# Fitting a helical minibinder to bacterial DNA polymerase subunit beta

The site on bacterial DNA polymerase subunit beta posed a problem of mixed chemistry. A helix exposed proline, leucine and isoleucine among charged side chains, with a more polar strand and loop alongside. A binder had to cover the hydrocarbon while leaving the nearby charges either paired or solvated.

Target sequence: MDLPPIIKQNLEQLFVLCRRYRVNRLYAFGSVITNRFDPQTSDLDFFVELEPLPPLTRGENLIGLWEGLEDLFKVKVDLITDQPIKNPYLRASIHQSKKLIYEYIRLQPLSSA

The 79-residue starting minibinder: SKEMERLLKEFKELMKEYEELVKKYPEELSEEEKAEAADFRKVGKEVYEEYKNGVPGSKRKLLALIVYLKERIEKLQNQ

Predicted complex (target, then binder):
Amino acid sequence: MDLPPIIKQNLEQLFVLCRRYRVNRLYAFGSVITNRFDPQTSDLDFFVELEPLPPLTRGENLIGLWEGLEDLFKVKVDLITDQPIKNPYLRASIHQSKKLIYEYIRLQPLSSA
Amino acid sequence: SKEMERLLKEFKELMKEYEELVKKYPEELSEEEKAEAADFRKVGKEVYEEYKNGVPGSKRKLLALIVYLKERIEKLQNQ
């Protein structure tokens, strides 16, 4: 399954941002996934899960990630965090269209073989 | 400046709202969140004063705490 071109073309730099800001998982959702994306008028919508971080560090990493994504893609970015989502239409949009872009894989010890 | 006054006012309002929610719903906080809330007022006050006094880098710290506060307020309101 191919990623949207705007994301695929920038994947290496996107992964660098995710590692830098301690992202566990990053998803894209909304218009970029549903083929309704207009680069002149649409925002890029991301849903992010960070590793557990102290309050100031979490805030700094969210801002840094958001700034990095806007600089990378040259469009407005909406960055939604892994908190309960009150708006049922937003929740449905994320659930129906979210696509995993990045996942941090914790290295496991090799099993005894 | 006008931007500084706006951000400081927003931060104070968010701090007040967060403290009220923590008092109202203490059972919805994890042990870690309870410890975090107990010390957060001190960190918030320190960053508030730094930004008010023009300490370099303090605006970014204040913005980071605003982002954090909005996130935690939303969590408490949705539980």
């Amino acid at each position: 399954m191919d990623l949207p071109p705007i994301i695929k073309q920038n994947l290496e730099q996107l992964f660098v941002l995710c590692r830098r800001y301690r992202v566990n998982r990053l998803y894209a959702f909304g218009s970029v996934i549903t083929n309704r994306f207009d680069p002149q008028t649409s925002d890029l919508d991301f849903f992010v899960e960070l590793e557990p971080l102290p309050p100031l560090t979490r805030g700094e990493n969210l801002i840094g990630l958001w700034e990095g994504l806007e600089d990378l893609f040259k469009v407005k970015v909406d960055l939604i965090t892994d908190q309960p989502i009150k708006n049922p239409y937003l929740r449905a949009s994320i659930h129906q269209s979210k696509k995993l872009i990045y996942e941090y894989i914790r290295l496991q010890p090799l099993s005894s073989a | 400046s006008k931007e500084m006054e706006r951000l400081l006012k927003e931060f104070k309002e968010l701090m007040k709202e967060y403290e009220e929610l923590v008092k109202k719903y203490p059972e919805e906080l994890s042990e870690e969140e309870k410890a975090e809330a107990a010390d957060f007022r001190k960190v918030g006050k320190e960053v508030y004063e730094e930004y008010k006094n023009g300490v370099p880098g303090s605006k970014r710290k204040l913005l980071a705490l605003i982002v954090y506060l909005k996130e935690r307020i939303e969590k408490l309101q949705n539980q």

All structures and binding outcomes here were computed, and none was measured.

At the start, the binder's third helix supplied most of the interface. Its K61 and L65 lay against target L56, its A64 against target G59 and E60, its V67 against target L62 and I63, and its Y68 against target P55 and R58. Salt bridges joined binder R60 to target E67 and binder E71 to target R58. From the second helix, binder E36 and F40 reached target P55. Each mutant was made from the baseline, the best design so far, and compared with it.

## R60M and R72T

The predicted effect of R60M with R72T was strongly negative. Methionine could not keep binder R60's salt bridge to target E67, while threonine removed a positive charge near target R58. Any relief of that repulsion was apparently outweighed, though the mutant had no reliable pose to show how.

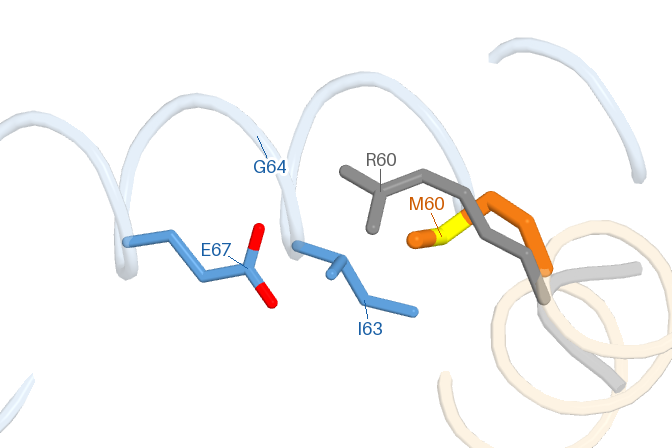
Binder R60M beside target I63, G64 and E67, with the old side chain gray, the new one orange and target residues blue. Only one of the repeated predictions is pictured each time, with dashes for its possible hydrogen bonds; a bond that most other predictions lack is treated as absent in the text.

## K61W and K75D

Combining K61W and K75D made the modelled interaction much weaker. Binder K61 had rested on target L56, and binder K75 on target Q83 and P84. A bulky indole or a short carboxylate might each have been a poor substitute for flexible lysine, but the new arrangement was too uncertain to tell.

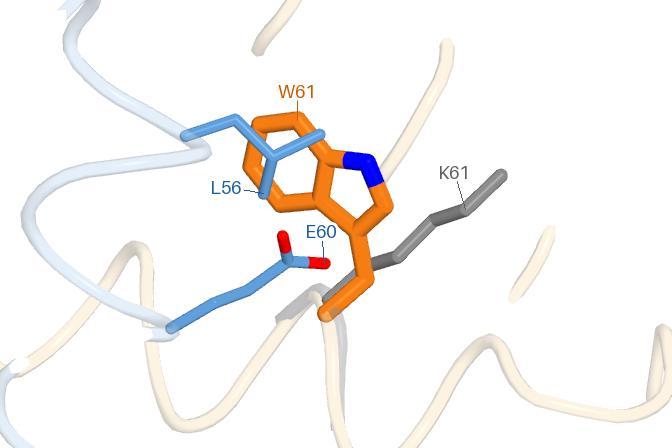
Binder K61W near target L56 and E60, with the mutant laid onto the earlier design's pose.

## R60W and K61N

R60W with K61N had a large negative predicted effect. No dependable placement emerged, but tryptophan had no charge to offer target E67, and asparagine had less hydrocarbon than lysine to lay against target L56. Either loss could have mattered.

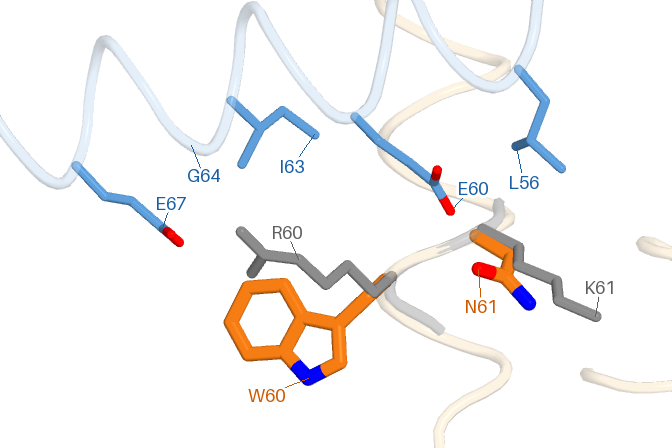
Binder R60W and K61N, superimposed on the earlier pose, with target L56, E60, I63, G64 and E67.

## A64G and R72V

With A64G and R72V, the modelled interaction became far weaker, and the binder could not be placed with confidence. Glycine removed the methyl group that had sat against target G59 and E60, and valine replaced the arginine near target R58. Both new residues favor helices less than the old ones, so the third helix may also have suffered.

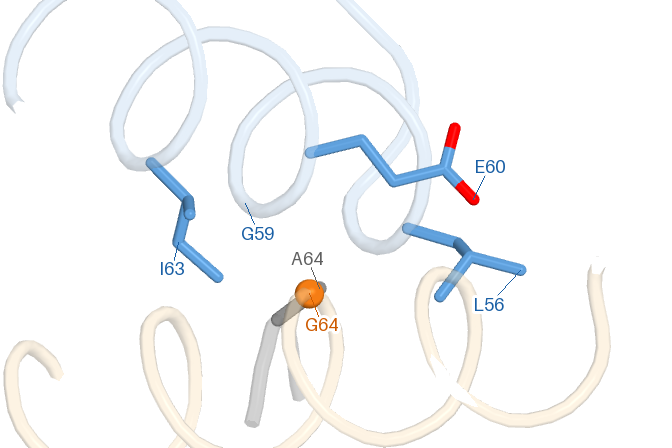
Binder A64G among target L56, G59, E60 and I63.

## E32R and K75R

The predicted effect of E32R with K75R was strongly positive. Binder E32 had made no lasting contact, whereas R32 reached target P52. Binder R75 kept the lysine's contact with target P84 but lost that with Q83. Arginine's long chain and flat guanidinium can lie against proline rings, which may explain the gain, although neither mutation was tested alone. This mutant became the baseline.

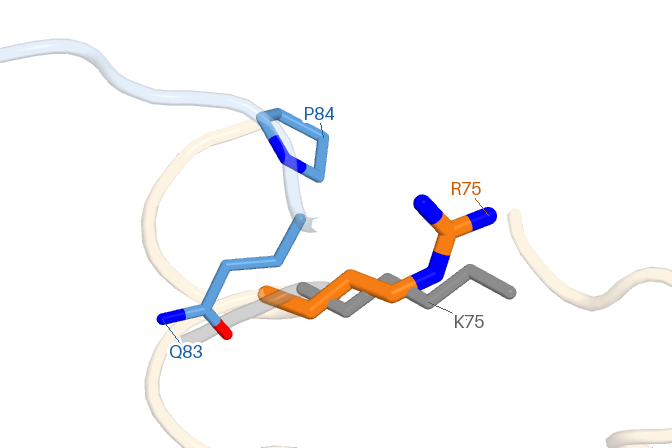
Binder K75R beside target Q83 and P84.

## K45D and R75E

K45D and R75E together weakened the modelled interaction. Binder position 45 had no steady partner before or after, and E75 still lay against target P84, so the contacts did not explain the loss. Two charge reversals might have altered the wider electrostatics. The baseline kept K45 and R75.

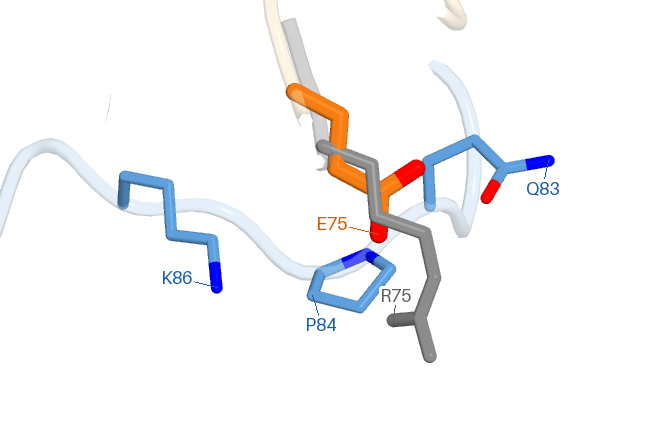
Binder R75E with target Q83, P84 and K86.

## F40I and E71H

For F40I with E71H, the predicted effect was large and negative. Binder F40 had covered target P55. Binder E71, despite lying near acidic target D82, had formed a salt bridge with target R58 and a hydrogen bond with target T81. A mostly neutral histidine was unlikely to do both jobs, though no trustworthy pose separated that cost from losing the phenyl ring.

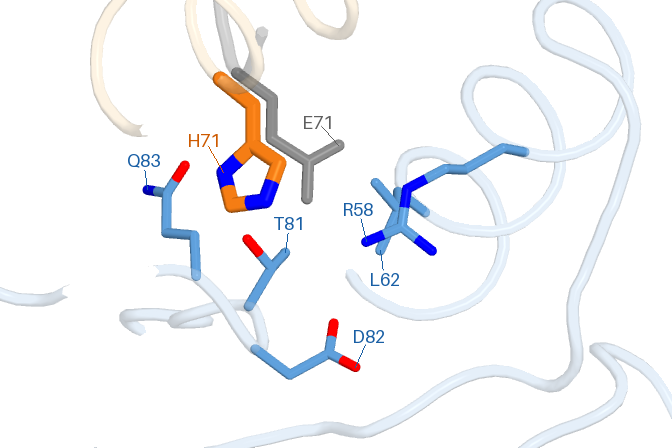
Binder E71H, overlaid on the earlier pose, with target R58, L62, T81, D82 and Q83.

## E28L and E74A

E28L with E74A left the modelled interaction about the same. Binder position 28, in a loop, made no consistent contact as either residue, and alanine gave up only binder E74's glancing touch on target Q83. Neither glutamate seemed to contribute much in this setting, and the mutations were not kept.

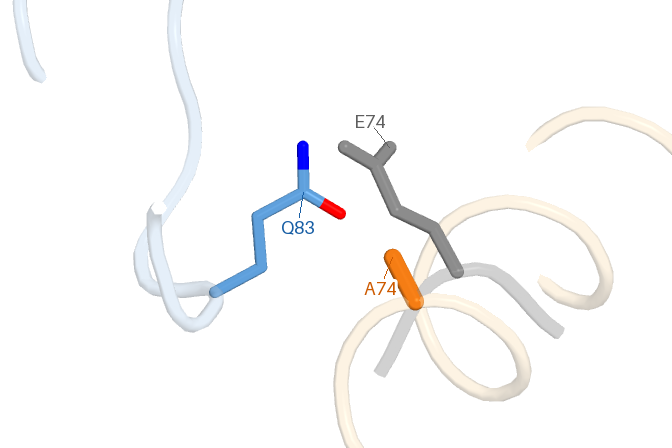
Binder E74A next to target Q83.

## E36D and E74R

The modelled interaction grew stronger with E36D and E74R. Binder D36 lay against target P55 as the glutamate had, and binder R74 still only grazed target Q83. The contacts therefore offered no clear reason for the gain. Both mutations entered the baseline.

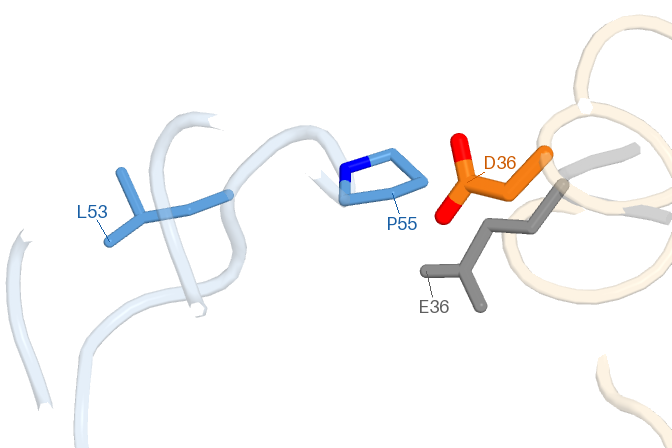
Binder E36D near target L53 and P55.

## A64G and E71D

Pairing A64G with E71D had a strongly negative predicted effect. Binder G64 merely brushed target G59, E60 and I63, where alanine had fitted against the first two. Binder D71 kept the bonds to target R58 and T81 but no longer touched target Q83. Since the polar bonds survived, looser packing from one or both shortened residues was a plausible cause.

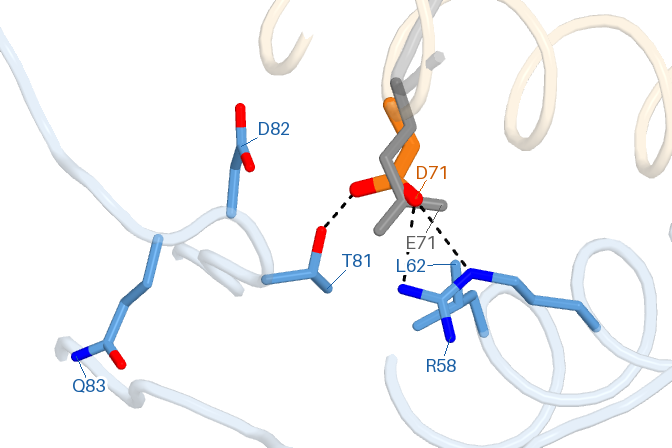
Binder E71D among target R58, L62, T81, D82 and Q83.

## R60S and Y68K

The mutant carrying R60S and Y68K gave a much weaker modelled interaction, with no convincing pose. Serine could not preserve the salt bridge to target E67. Lysine replaced an aromatic ring that had rested on target P55 and R58, and may have brought a repelling charge toward that arginine.

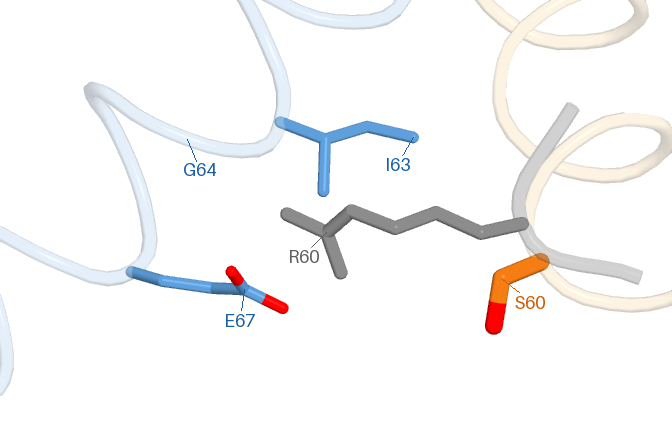
Binder R60S, placed on the earlier pose, beside target I63, G64 and E67.

## E71Q and R72L

E71Q plus R72L was strongly negative in its predicted effect. Glutamine retained roughly the shape of binder E71 but lacked the charge that paired with target R58. Leucine removed the like charge near that same arginine without rescuing the mutant. The lost salt bridge was a reasonable suspect, though the geometry was unresolved and leucine could have done its own harm.

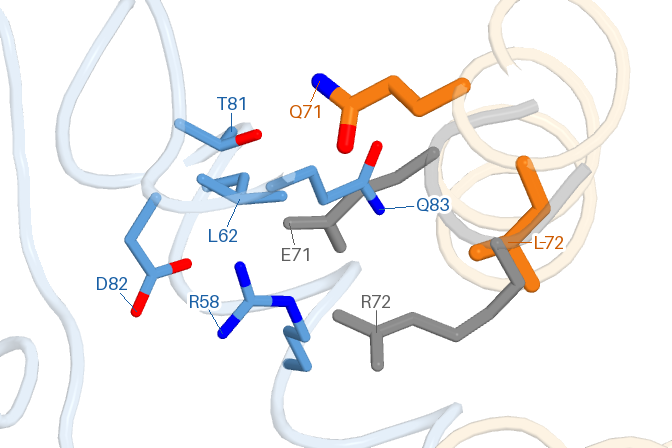
Binder E71Q and R72L with target R58, L62, T81, D82 and Q83.

## Y68W and R74E

Y68W and R74E strengthened the modelled interaction. Binder W68 met target P55 and R58 as tyrosine had, with a broader ring, while the restored binder E74 now packed against target Q83 and hydrogen-bonded to it.

The surroundings shifted too. Binder D39 reached target P55, binder V43 reached target L56, and binder R75 formed a hydrogen bond to the backbone of target D82. Meanwhile binder F40 left target P55, and binder E71 left target Q83. The helices may have settled differently around the indole, but the credit belonged to the pair, and both were carried forward.

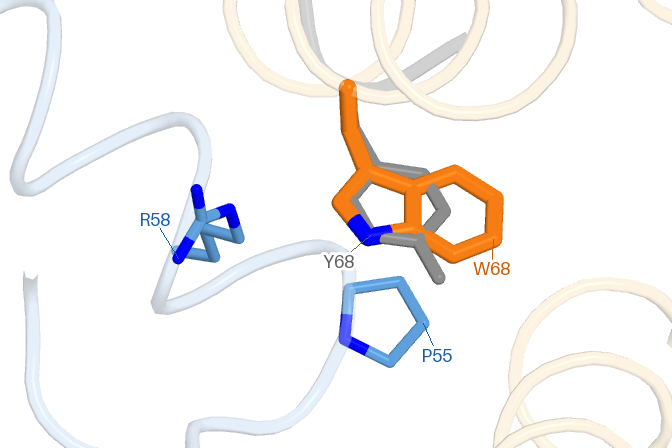
Binder Y68W against target P55 and R58.

## W68Y and E74Y

The predicted effect of W68Y with E74Y was negative. Binder Y68 still contacted target P55 and R58, and binder Y74 lay against target Q83 without the hydrogen bond. Target P55 regained binder F40 but lost binder D39 and L65, and target L56 lost binder V43. This partial reversal suggested that tryptophan had supported the wider packing, although the missing hydrogen bond could also have counted. The baseline stood.

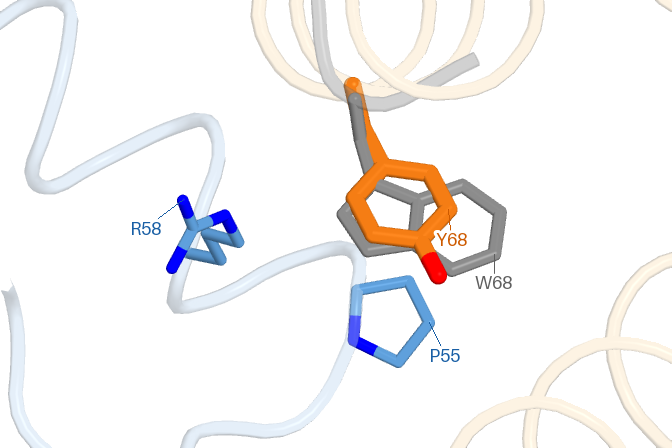
Binder W68Y against target P55 and R58.

## R60I and A64G

Introducing R60I and A64G left the modelled interaction far weaker. The pair removed both the charge facing target E67 and the methyl group against target G59 and E60. With no credible pose, the blame could not be divided.

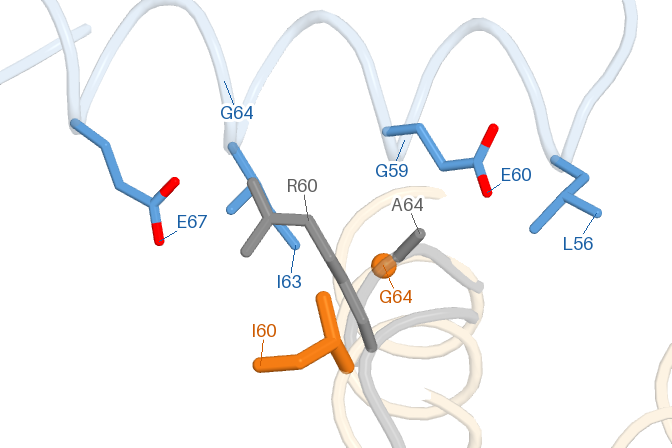
Binder R60I and A64G, mapped onto the earlier pose, with target L56, G59, E60, I63, G64 and E67.

## R32I and D39N

R32I with D39N produced a large negative predicted effect. Binder R32 had touched target P52, and binder D39 target P55. Isoleucine may have lacked the reach, or the altered charges may have unsettled the second helix, but the placement was too doubtful to distinguish these.

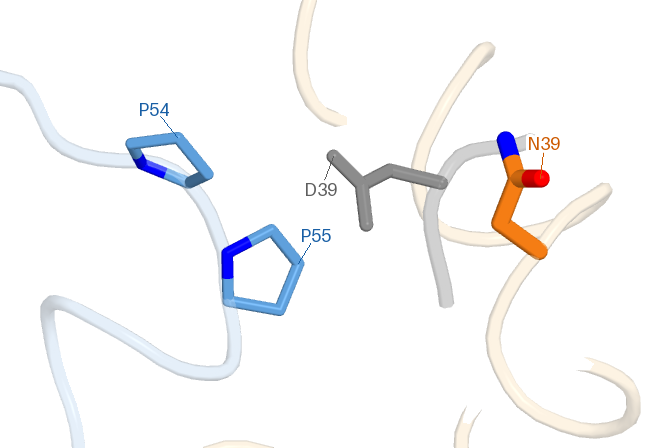
Binder D39N, aligned to the earlier pose, near target P54 and P55.

## The design with E32R, E36D, Y68W and K75R

The best design overall came from the Y68W and R74E mutant: SKEMERLLKEFKELMKEYEELVKKYPEELSEREKADAADFRKVGKEVYEEYKNGVPGSKRKLLALIVWLKERIERLQNQ

With position 74 back to glutamate, it differed from the start by E32R, E36D, Y68W and K75R. Its modelled interaction was far stronger than the starting design's, and its interface was predicted with confidence.

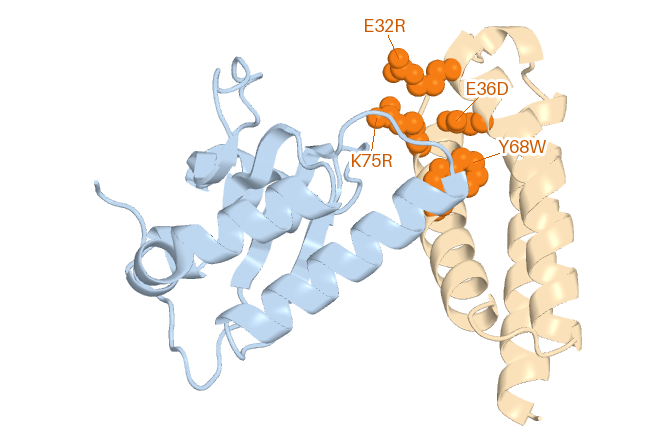
The whole final complex, with the target pale blue, the binder pale orange and side chains that differ from the start as orange spheres.

## What the predictions favored

Because the mutations came in pairs, preferences at single positions remained inferences. The predictions favored a closely packed third helix, with alanine at binder position 64 against target G59 and E60, and a broad aromatic ring at binder position 68, preferably tryptophan, over target P55 and R58. Binder K61, L65 and V67 covered the neighboring hydrocarbon, though the last two were never varied. Complementary charges flanked this core: binder R60 for target E67, and a full-length glutamate at binder position 71 for target R58 and T81.

At the edges, the favored design had arginines at binder positions 32 and 75 against target P52 and P84, aspartates at binder positions 36 and 39 against target P55, and binder V43 against target L56. Binder position 74 appeared more tolerant, with glutamate able to hydrogen-bond to target Q83.

The predictions disfavored mutants that removed either salt bridge or put glycine at binder position 64, aspartate at 71, lysine at 68 or an acid at 75. Even replacing binder R72, despite its apparent repulsion with target R58, never yielded a stronger modelled interaction in the combinations tried.